Scientist: A binder has to cover a protein's greasy side chains while satisfying the polar groups it takes away from water. Here the target is a phage head-tail adaptor and the binder is a nanobody, with residues numbered sequentially along each chain, not by an antibody scheme.

The target sequence is: MWNGSIQLGIQKEIQQNENGFEKKTYNFSEEIPAEIADTTRNDEMLGKQCGYQADISVAILSCNYHGESVFRDVATGDTYEVKRSYRTSKSMNVILTGERREHGKI

The starting nanobody is: QLQLVESGGGLVQAGGSMRLSCAASGSTSDYAVGWHRQAPGKQRELVAAILNNNGSYDDSVKGRFTISRDNTKNTVYLQMNSLKVEDTAVYYCALGHSSYSPKMYWGQGTQVTVSS

Computed backbone of the complex, before any changes:
């Protein structure tokens, strides 16, 4: 069931914060339809094996995805780093596994 | 069981236009709908998809193809303009209700042949 929407983040030019460290900021796309789901045990096990936390799963039409590294859940405002993308060659959709970033910030 | 029937394929000269139709036996409004194509010796590839009136396209067809649907007729369309020989393929309509359940409904396909 297509139950939500997301925006894909395109990284802006790398900027430094007030302390001189790198700050990554993003321009977000228009809203695109998504199916949003909780991660499965298999998602969580894969995340542990690969060194990330699998916090959310989203599916979007595959032609909308061009390898963006961040997305925002429009309903909650939370942002996530894409840690895994999965698509078969015949699939209409790509499934992104996200790790939560700083809550509510980009 | 939802059934899909593609139509509208045939022979067309390069630079020409063609409109494919996908008639469904029931409502498509809760589905993501896609057009895929398979050229001889190649894997089936997604060409265009539509969900909640949001259409999306493979880069190879963007600007030339338009996906649309008419929910009152349970029909999805692919308008193909400025056709090229490399667009020659069997075109399939597909419906998917949930990305996390891999059940997809497929049509039988319609041949599109673009001659130079």
């Amino acid at each position: 069931m297509w139950n939500g929407s997301i925006q894909l983040g395109i990284q802006k030019e790398i900027q430094q914060n007030e302390n001189g460290f790198e700050k990554k900021t993003y321009n977000f796309s228009e809203e695109i339809p998504a199916e949003i789901a909780d991660t499965t045990r298999n998602d969580e096990m894969l995340g542990k094996q690969c060194g990330y936390q699998a916090d959310i799963s989203v599916a979007i039409l595959s032609c909308n995805y061009h390898g963006e590294s961040v997305f925002r859940d429009v309903a909650t405002g939370d942002t996530y780093e894409v840690k895994r993308s999965y698509r078969t060659s015949k699939s209409m959709n790509v499934i992104l596994t996200g790790e939560r970033r700083e809550h509510g910030k980009i | 069981q939802l059934q899909l029937v593609e139509s509208g394929g045939g022979l067309v000269q390069a630079g020409g236009s063609m409109r494919l139709s996908c008639a469904a036996s029931g409502s498509t409004s809760d589905y993501a709908v896609g057009w895929h194509r398979q050229a001889p010796g190649k894997q089936r590839e997604l060409v265009a998809a539509i969900l909640n009136n949001n259409g999306s396209y493979d880069d190879s067809v963007k600007g030339r193809f338009t996906i649309s649907r008419d929910n009152t007729k349970n029909t999805v369309y692919l308008q193909m303009n400025s056709l090229k020989v490399e667009d020659t393929a069997v075109y399939y309509c597909a419906l998917g209700h949930s990305s996390y359940s891999p059940k997809m409904y497929w049509g039988q396909g319609t041949q599109v042949t673009v001659s130079s």

Where do they meet?

Colleague: The binder's A32, L46, A49 and L51 cover a largely nonpolar patch of target W2, P33, L61, C63 and M92. Its CDR3 loop reaches target strands carrying E35, S57 and N93. All structures and binding effects here are computed, not measured.

Scientist: Each step builds on the running best. Briefly, what is predicted for Y57->A/S98->I?

Colleague: Impaired binding, so the start stays. In CDR3, S98 hydrogen-bonds to target E35, which an isoleucine side chain cannot do, while Y57 in CDR2 only grazes target C63. The lost hydroxyl may matter, but the variant has no reliable placement to check.

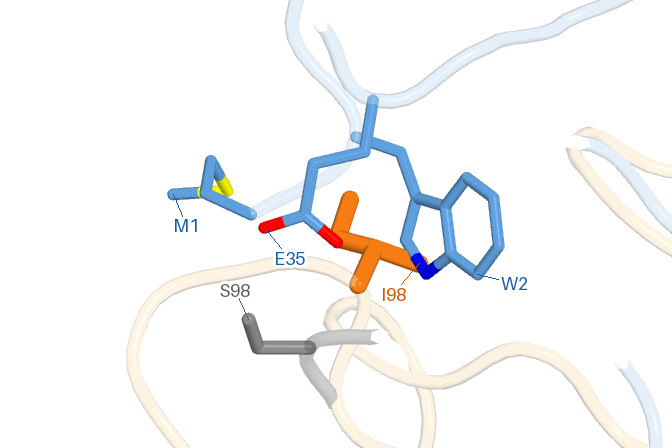
S98->I is overlaid on the earlier pose near target M1, W2 and E35, with the old side chain gray, the new one orange and target residues blue. Each close-up shows one of several predicted models, with close polar atoms joined by dashes; a bond that most other predictions lack is treated as absent in the text.

Scientist: If the G34->L/L51->F variant were made, would it lose grip?

Colleague: Yes, its predicted grip loosens greatly, and it is dropped. G34 in CDR1 skims target M92, and L51 in CDR2 rests against target W2, P33 and L61. Both swaps add bulk, so crowding is plausible, though the new geometry is uncertain.

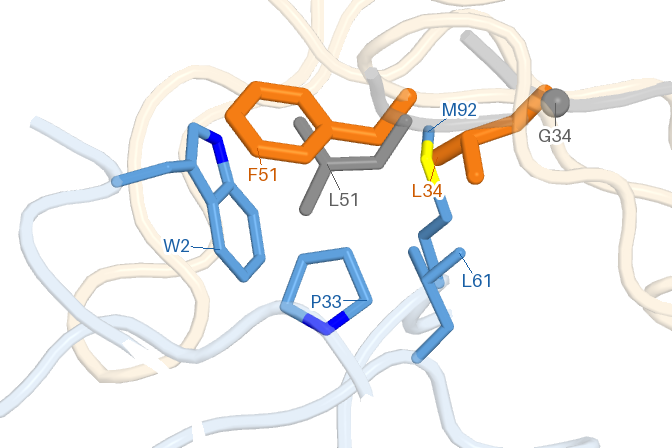
L51->F and G34->L are overlaid on the earlier pose beside target W2, P33, L61 and M92.

Scientist: With Y57->F/G96->I, would the complex be more or less stable?

Colleague: About equally stable in the model, so neither swap is kept. F57 brushes target C63 as tyrosine does. In CDR3, G96 lightly touches target W2 and M92, and isoleucine settles more fully against M92 without a net benefit for the pair.

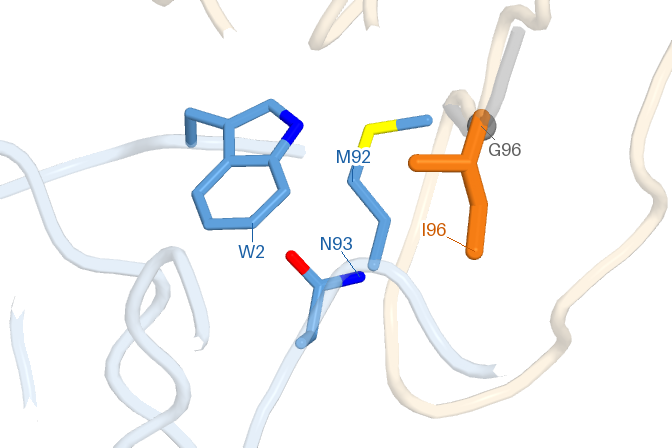
G96->I is shown with target W2, M92 and N93.

Scientist: Is binding impaired by G34->N/S98->G?

Colleague: Yes, severely, by prediction, and the start stands. Asparagine adds a polar group near target M92, and glycine removes the hydroxyl that bonds to target E35. Either could hurt, and no dependable complex emerges to separate them.

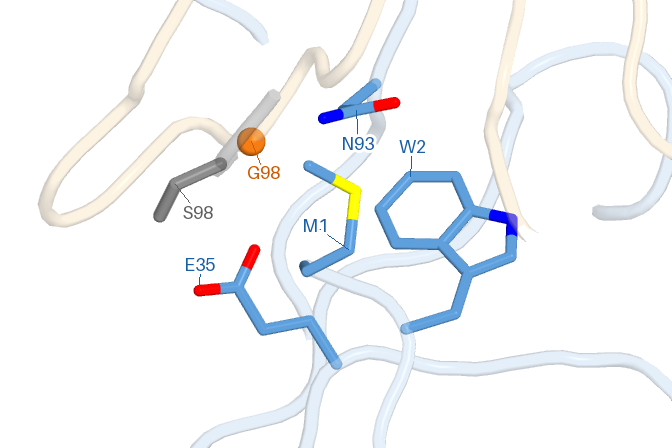
S98->G is shown with target M1, W2, E35 and N93.

Scientist: What happens to binding with N54->L/H97->K/S99->D?

Colleague: It is predicted to weaken, so these are discarded. Beforehand, N54 in CDR2 meets target P33, while in CDR3 H97 contacts target M1 and W2, and S99 bonds to target E35 and N93. Aspartate might repel E35, but the variant's position is unresolved.

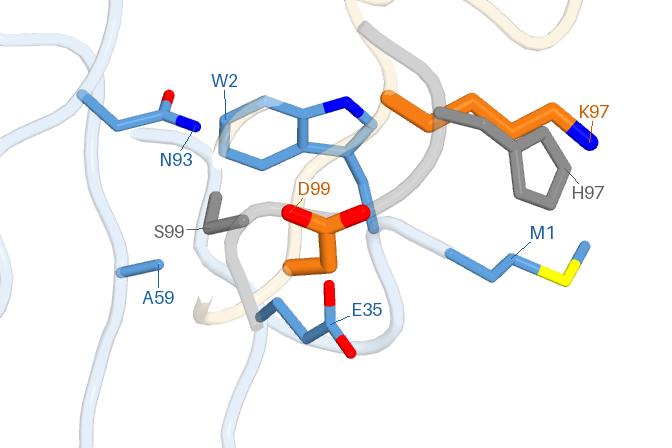
S99->D and H97->K appear with target M1, W2, E35, A59 and N93.

Scientist: Briefly, G34->N/Y57->W/G96->L and binding?

Colleague: Heavily impaired in the prediction, so nothing carries forward. Larger residues replace ones that only skim target M92, C63 and W2, and no clear arrangement results. Once again a variant that enlarges G34 fares very poorly, suggesting little room there.

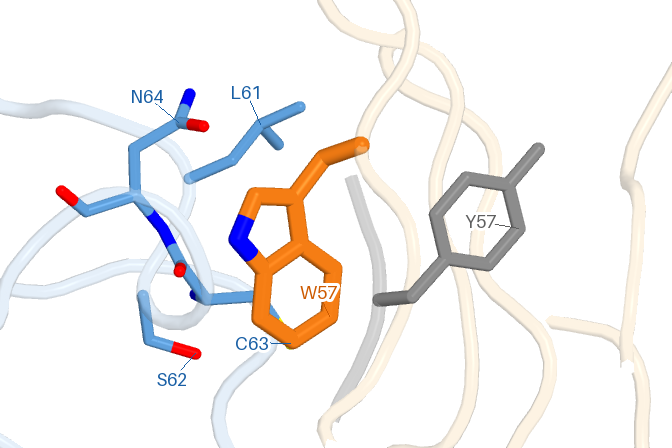
Y57->W is overlaid on the earlier pose near target L61, S62, C63 and N64.

Scientist: Would a V33->M/S56->V/Y100->N variant lose grip?

Colleague: Yes, its modelled grip loosens sharply, and it is set aside. Y100 in CDR3 lies across target E35, A37, S57, A59 and I95, hydrogen-bonding to the strand backbone and to S57. Asparagine probably cannot span that surface. However, CDR1's V33 near target M92 and CDR2's S56 against target C63 change too, and the new contacts are unknown.

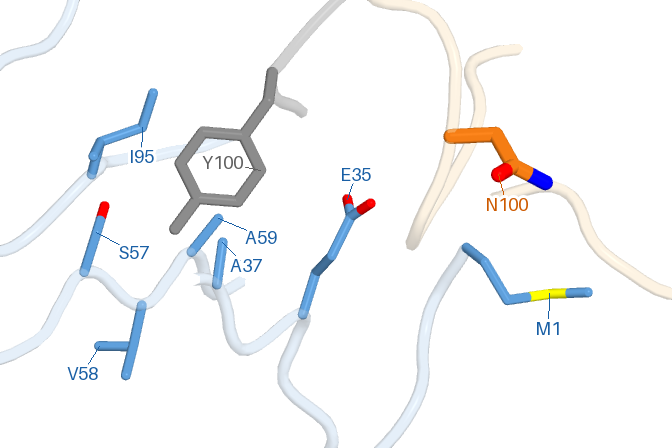
Y100->N is overlaid on the earlier pose among target E35, A37, S57, V58, A59 and I95.

Scientist: If Y31->S/Y57->A went in, would the complex be more or less stable?

Colleague: More stable, by prediction, and this becomes the running best. Position 31 in CDR1 still just grazes target W2, as 57 does target C63. Elsewhere, D59 gains a hydrogen bond to target H66, A32 meets target M92 and S99 meets target W2, while H97 loses its backbone bond to W2. Shedding the rings may let the binder reseat. The result also makes S98->I the likelier liability in the first step.

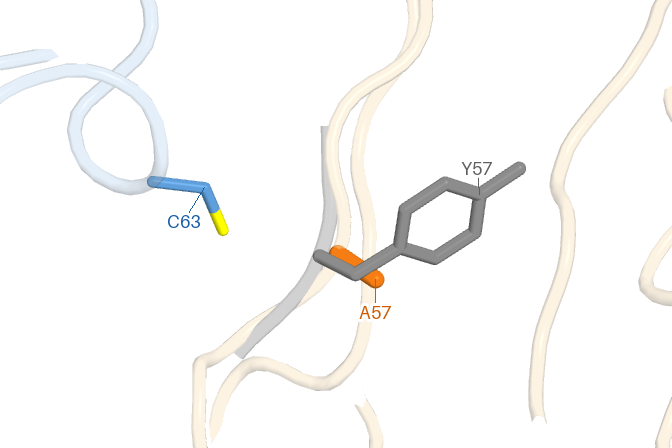
Y57->A is shown beside target C63.

Scientist: Is binding impaired by D30->L/S99->Y?

Colleague: Yes, the predicted loss is large, and both are dropped. D30 in CDR1 hardly reaches target W2, whereas S99 nestles against target W2 and N93 and bonds to E35 and N93. Tyrosine may be too big there, though no trustworthy structure confirms it.

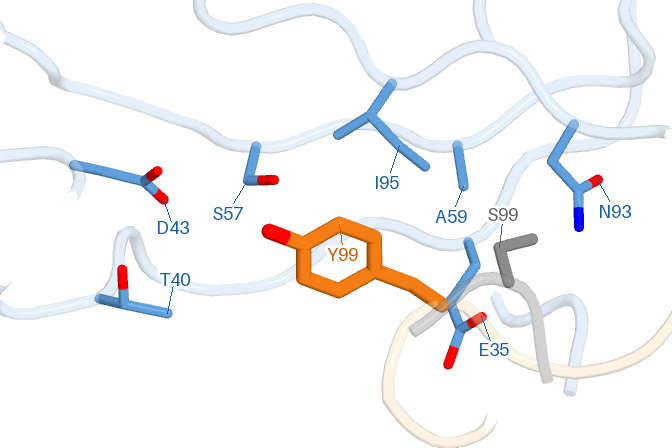
S99->Y appears with target E35, S57, A59, N93 and I95.

Scientist: What happens if we go with A49->F?

Colleague: Computed binding gets much weaker, so alanine stays. This CDR2 methyl group sits against target L61 and M92. The variant cannot be placed reliably, but as phenylalanine is also nonpolar, size is the likely problem.

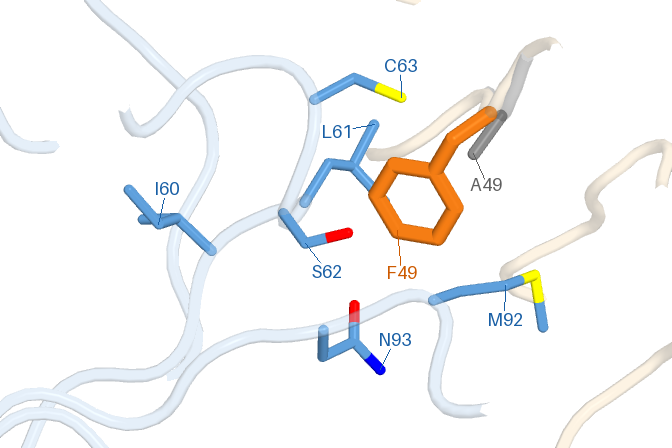
A49->F is overlaid on the earlier pose near target L61, C63 and M92.

Scientist: Briefly, G55->T/S56->V and binding?

Colleague: Greatly impaired in the model, with no settled pose, so neither stays. S56 touches target C63 and hydrogen-bonds to target N64, and valine lacks its hydroxyl. G55 has no lasting target contact, but its flexibility may help CDR2 turn.

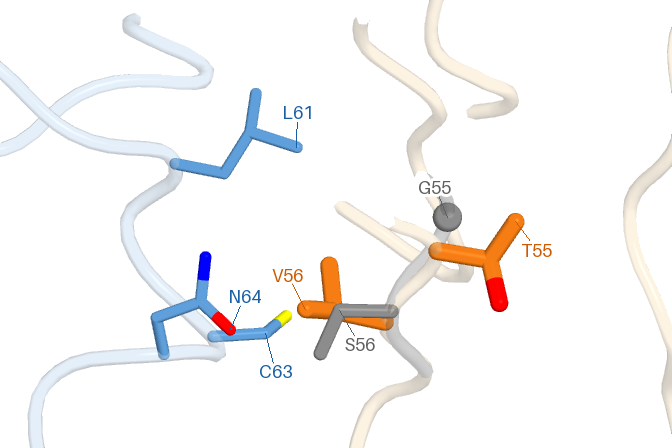
S56->V and G55->T appear with target L61, C63 and N64.

Scientist: Would an L51->Y/G96->D/S99->G variant lose grip?

Colleague: No, its predicted grip tightens, making it the running best. D96 hydrogen-bonds to target N93, where glycine only skims target M92. G99 gives up serine's contacts with target W2 and N93 but keeps the backbone bond to target E35. Y51 retains target W2 and P33 and loses L61. Aspartate may take over as the partner for N93, though no swap is isolated.

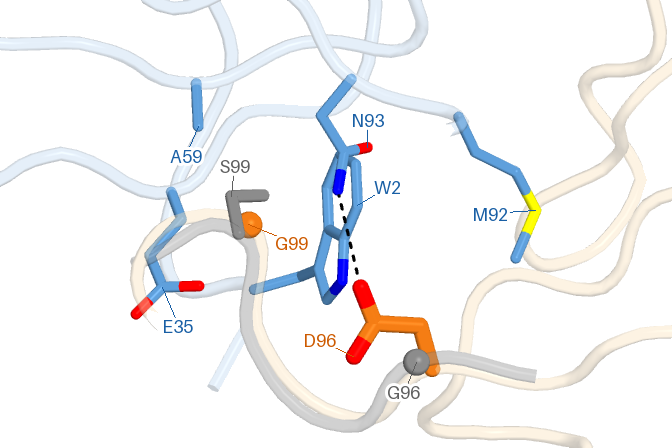
S99->G and G96->D appear with target W2, E35, A59, M92 and N93.

Scientist: With G34->L/Y51->L/A94->H, is the complex more or less stable?

Colleague: Far less stable, as computed, and the set is rejected. G34 and CDR3's A94 both lie just within reach of target M92, and Y51 meets target W2 and P33. Leucine at 51 is tolerated earlier, so crowding near M92 is the better guess, although the geometry is unresolved.

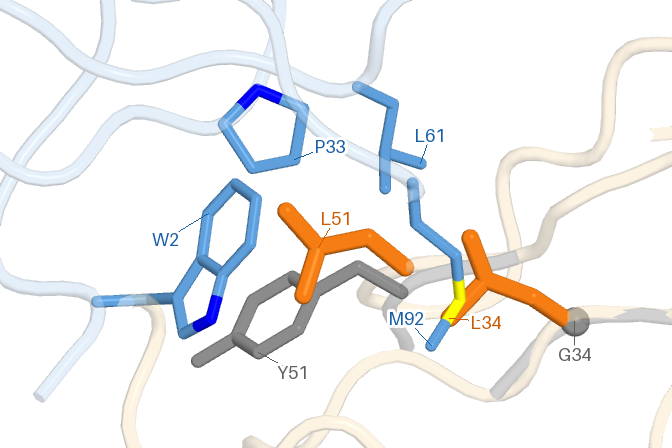
Y51->L and G34->L are overlaid on the earlier pose beside target W2, P33, L61 and M92.

Scientist: Is binding impaired by Y51->I?

Colleague: Not at all; predicted binding is enhanced, and I51 joins the running best. It holds target W2 and P33 and recovers L61, suggesting that a branched hydrocarbon fits this patch better than a phenol. The gain comes despite lost hydrogen bonds from H36 to the target K90 backbone, N54 to target N64, and Y100 to the target E35 backbone.

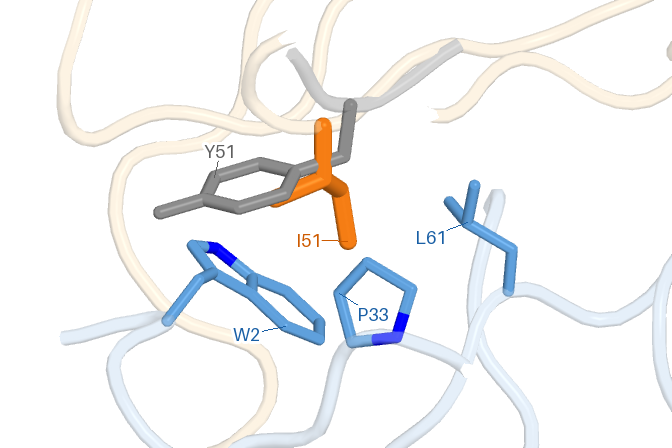
Y51->I is shown with target W2, P33 and L61.

Scientist: What happens to binding with I50->Y/S56->W/D96->W?

Colleague: It is predicted to fall steeply, so none is kept. I50 in CDR2 only brushes target L61, but S56 hydrogen-bonds to target N64 and D96 to target N93. Three large rings could overfill the interface and displace both bonds, though where this variant sits is unclear.

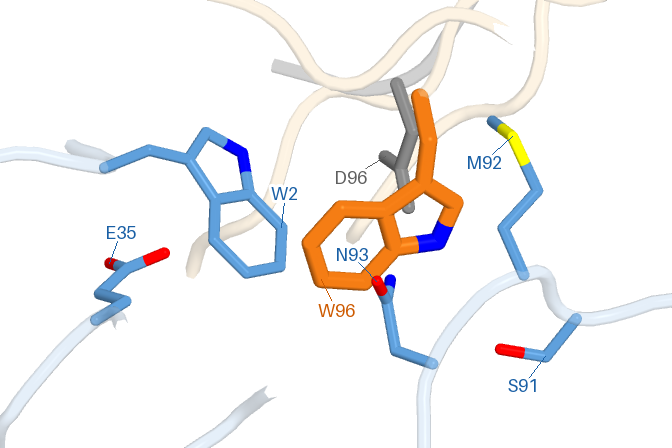
D96->W is overlaid on the earlier pose near target W2, E35, S91, M92 and N93.

Scientist: Briefly, G99->M and binding?

Colleague: Impaired in the prediction, so glycine stays. Methionine keeps the backbone bond to target E35, adds one to N93, and touches target W2, A59, I60, L61 and N93. Y100 also regains its bond to the target E35 backbone. These contacts don't explain the loss; loop strain is one possibility.

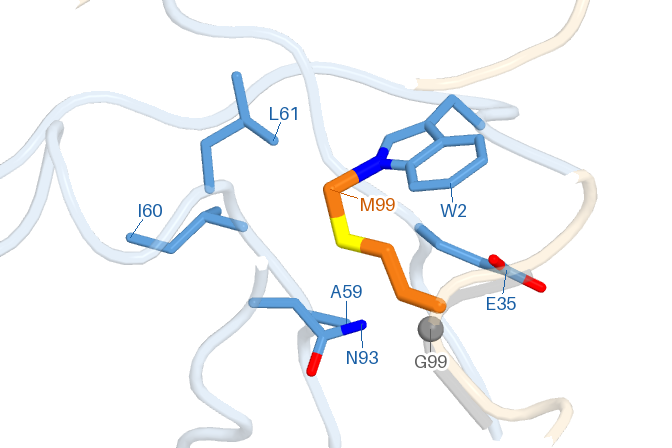
G99->M appears with target W2, E35, A59, I60, L61 and N93.

Scientist: If the A32->V/V33->M/M104->L variant were made, would it lose grip?

Colleague: No, its modelled grip tightens, and all three enter the running best. In CDR1, V32 keeps target W2 and M92 and now reaches L61, while position 33 still only skims M92. Position 104 in CDR3 shifts from target M92 to K90. The binder's A49 and A94 close onto M92, and H36 regains its bond to the target K90 backbone. Valine may fill the nonpolar patch more snugly, but the swaps cannot be credited separately.

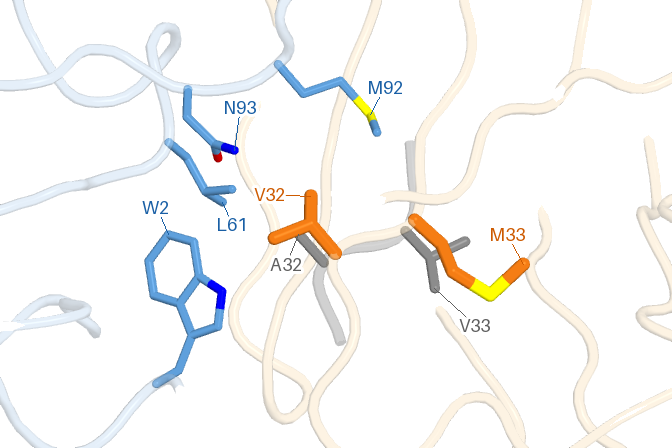
A32->V and V33->M are shown with target W2, L61, M92 and N93.

Scientist: If A49->Y/S56->I/S98->K went in, would the complex be more or less stable?

Colleague: Much less stable, by prediction, so they are dropped. Tyrosine likely crowds target L61 and M92, as phenylalanine seems to at 49. The other swaps remove the serines that hydrogen-bond to target C63, N64 and E35. Lysine could in principle pair with E35, but no dependable structure shows whether it does.

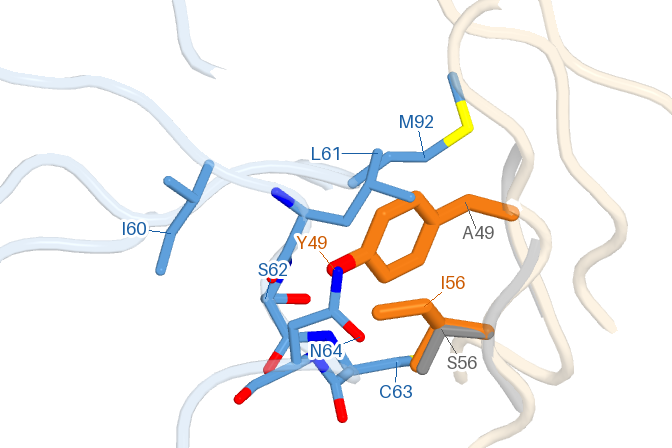
S56->I and A49->Y are overlaid on the earlier pose beside target L61, C63, N64 and M92.

Scientist: Is binding impaired by N54->S/D58->L/S98->R?

Colleague: Yes, computed binding is impaired, and the running best stands. In CDR2, position 54 still meets target P33, and 58 still grazes target C63. R98 gives up serine's contact with target M1 and its bond to E35, and just reaches target N93. G99 also loses its backbone bond to E35, while Y100 now leans on target V58 but loses its bonds to target S57 and the V58 backbone. The long arginine may unsettle CDR3, though it is not tested alone.

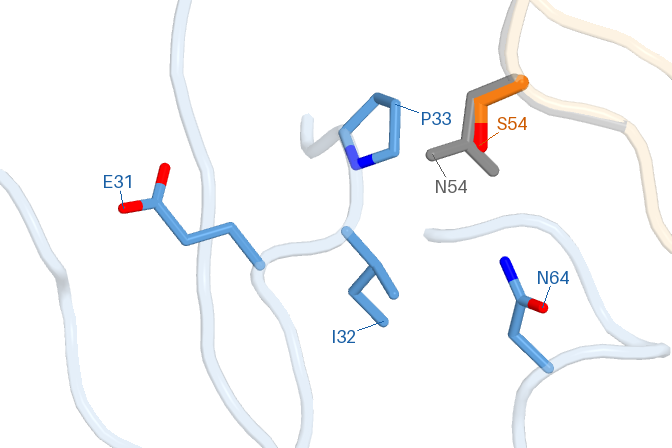
N54->S is shown with target E31, I32, P33 and N64.

Scientist: Which design is best overall?

Colleague: The one carrying Y31->S/A32->V/V33->M/L51->I/Y57->A/G96->D/S99->G/M104->L. It is predicted to bind far better than the start, and its interface is modelled with confidence.

Its sequence is: QLQLVESGGGLVQAGGSMRLSCAASGSTSDSVMGWHRQAPGKQRELVAAIINNNGSADDSVKGRFTISRDNTKNTVYLQMNSLKVEDTAVYYCALDHSGYSPKLYWGQGTQVTVSS

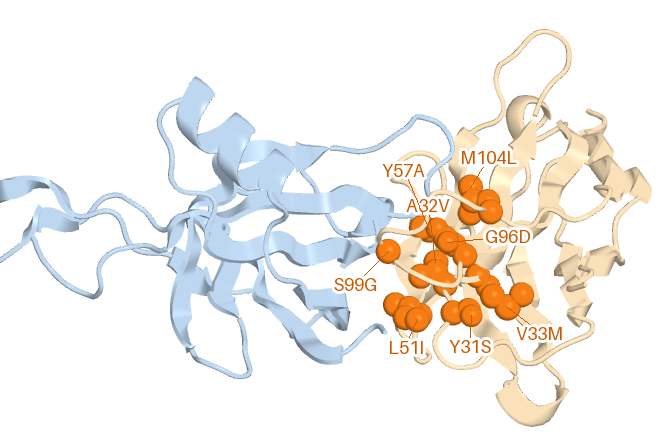
The whole final complex is shown with the target pale blue, the binder pale orange and the side chains that differ from the start as orange spheres.

Scientist: So what does this target want from a binder?

Colleague: The predictions favor modest hydrocarbon side chains over target W2, P33, L61 and M92, supplied by the binder's V32, L46, A49 and I51, with G34 and A94 kept small beside M92. They favor tyrosine at 100, whose ring and hydroxyl suit the target strands, and glycine before it. Around these, short polar side chains supply hydrogen bonds: S56 to target C63 and N64, D59 to target H66, and S98 to target E35. D96 bonds to target N93 when introduced, though that bond is not evident in the final complex.

They disfavor rings at binder position 49 and methionine at 99. From grouped swaps, and so less certainly, they also disfavor enlarging G34 or replacing S56, S98 or Y100. Extra contacts alone do not ensure better predicted binding; the side chain apparently has to fit the room available.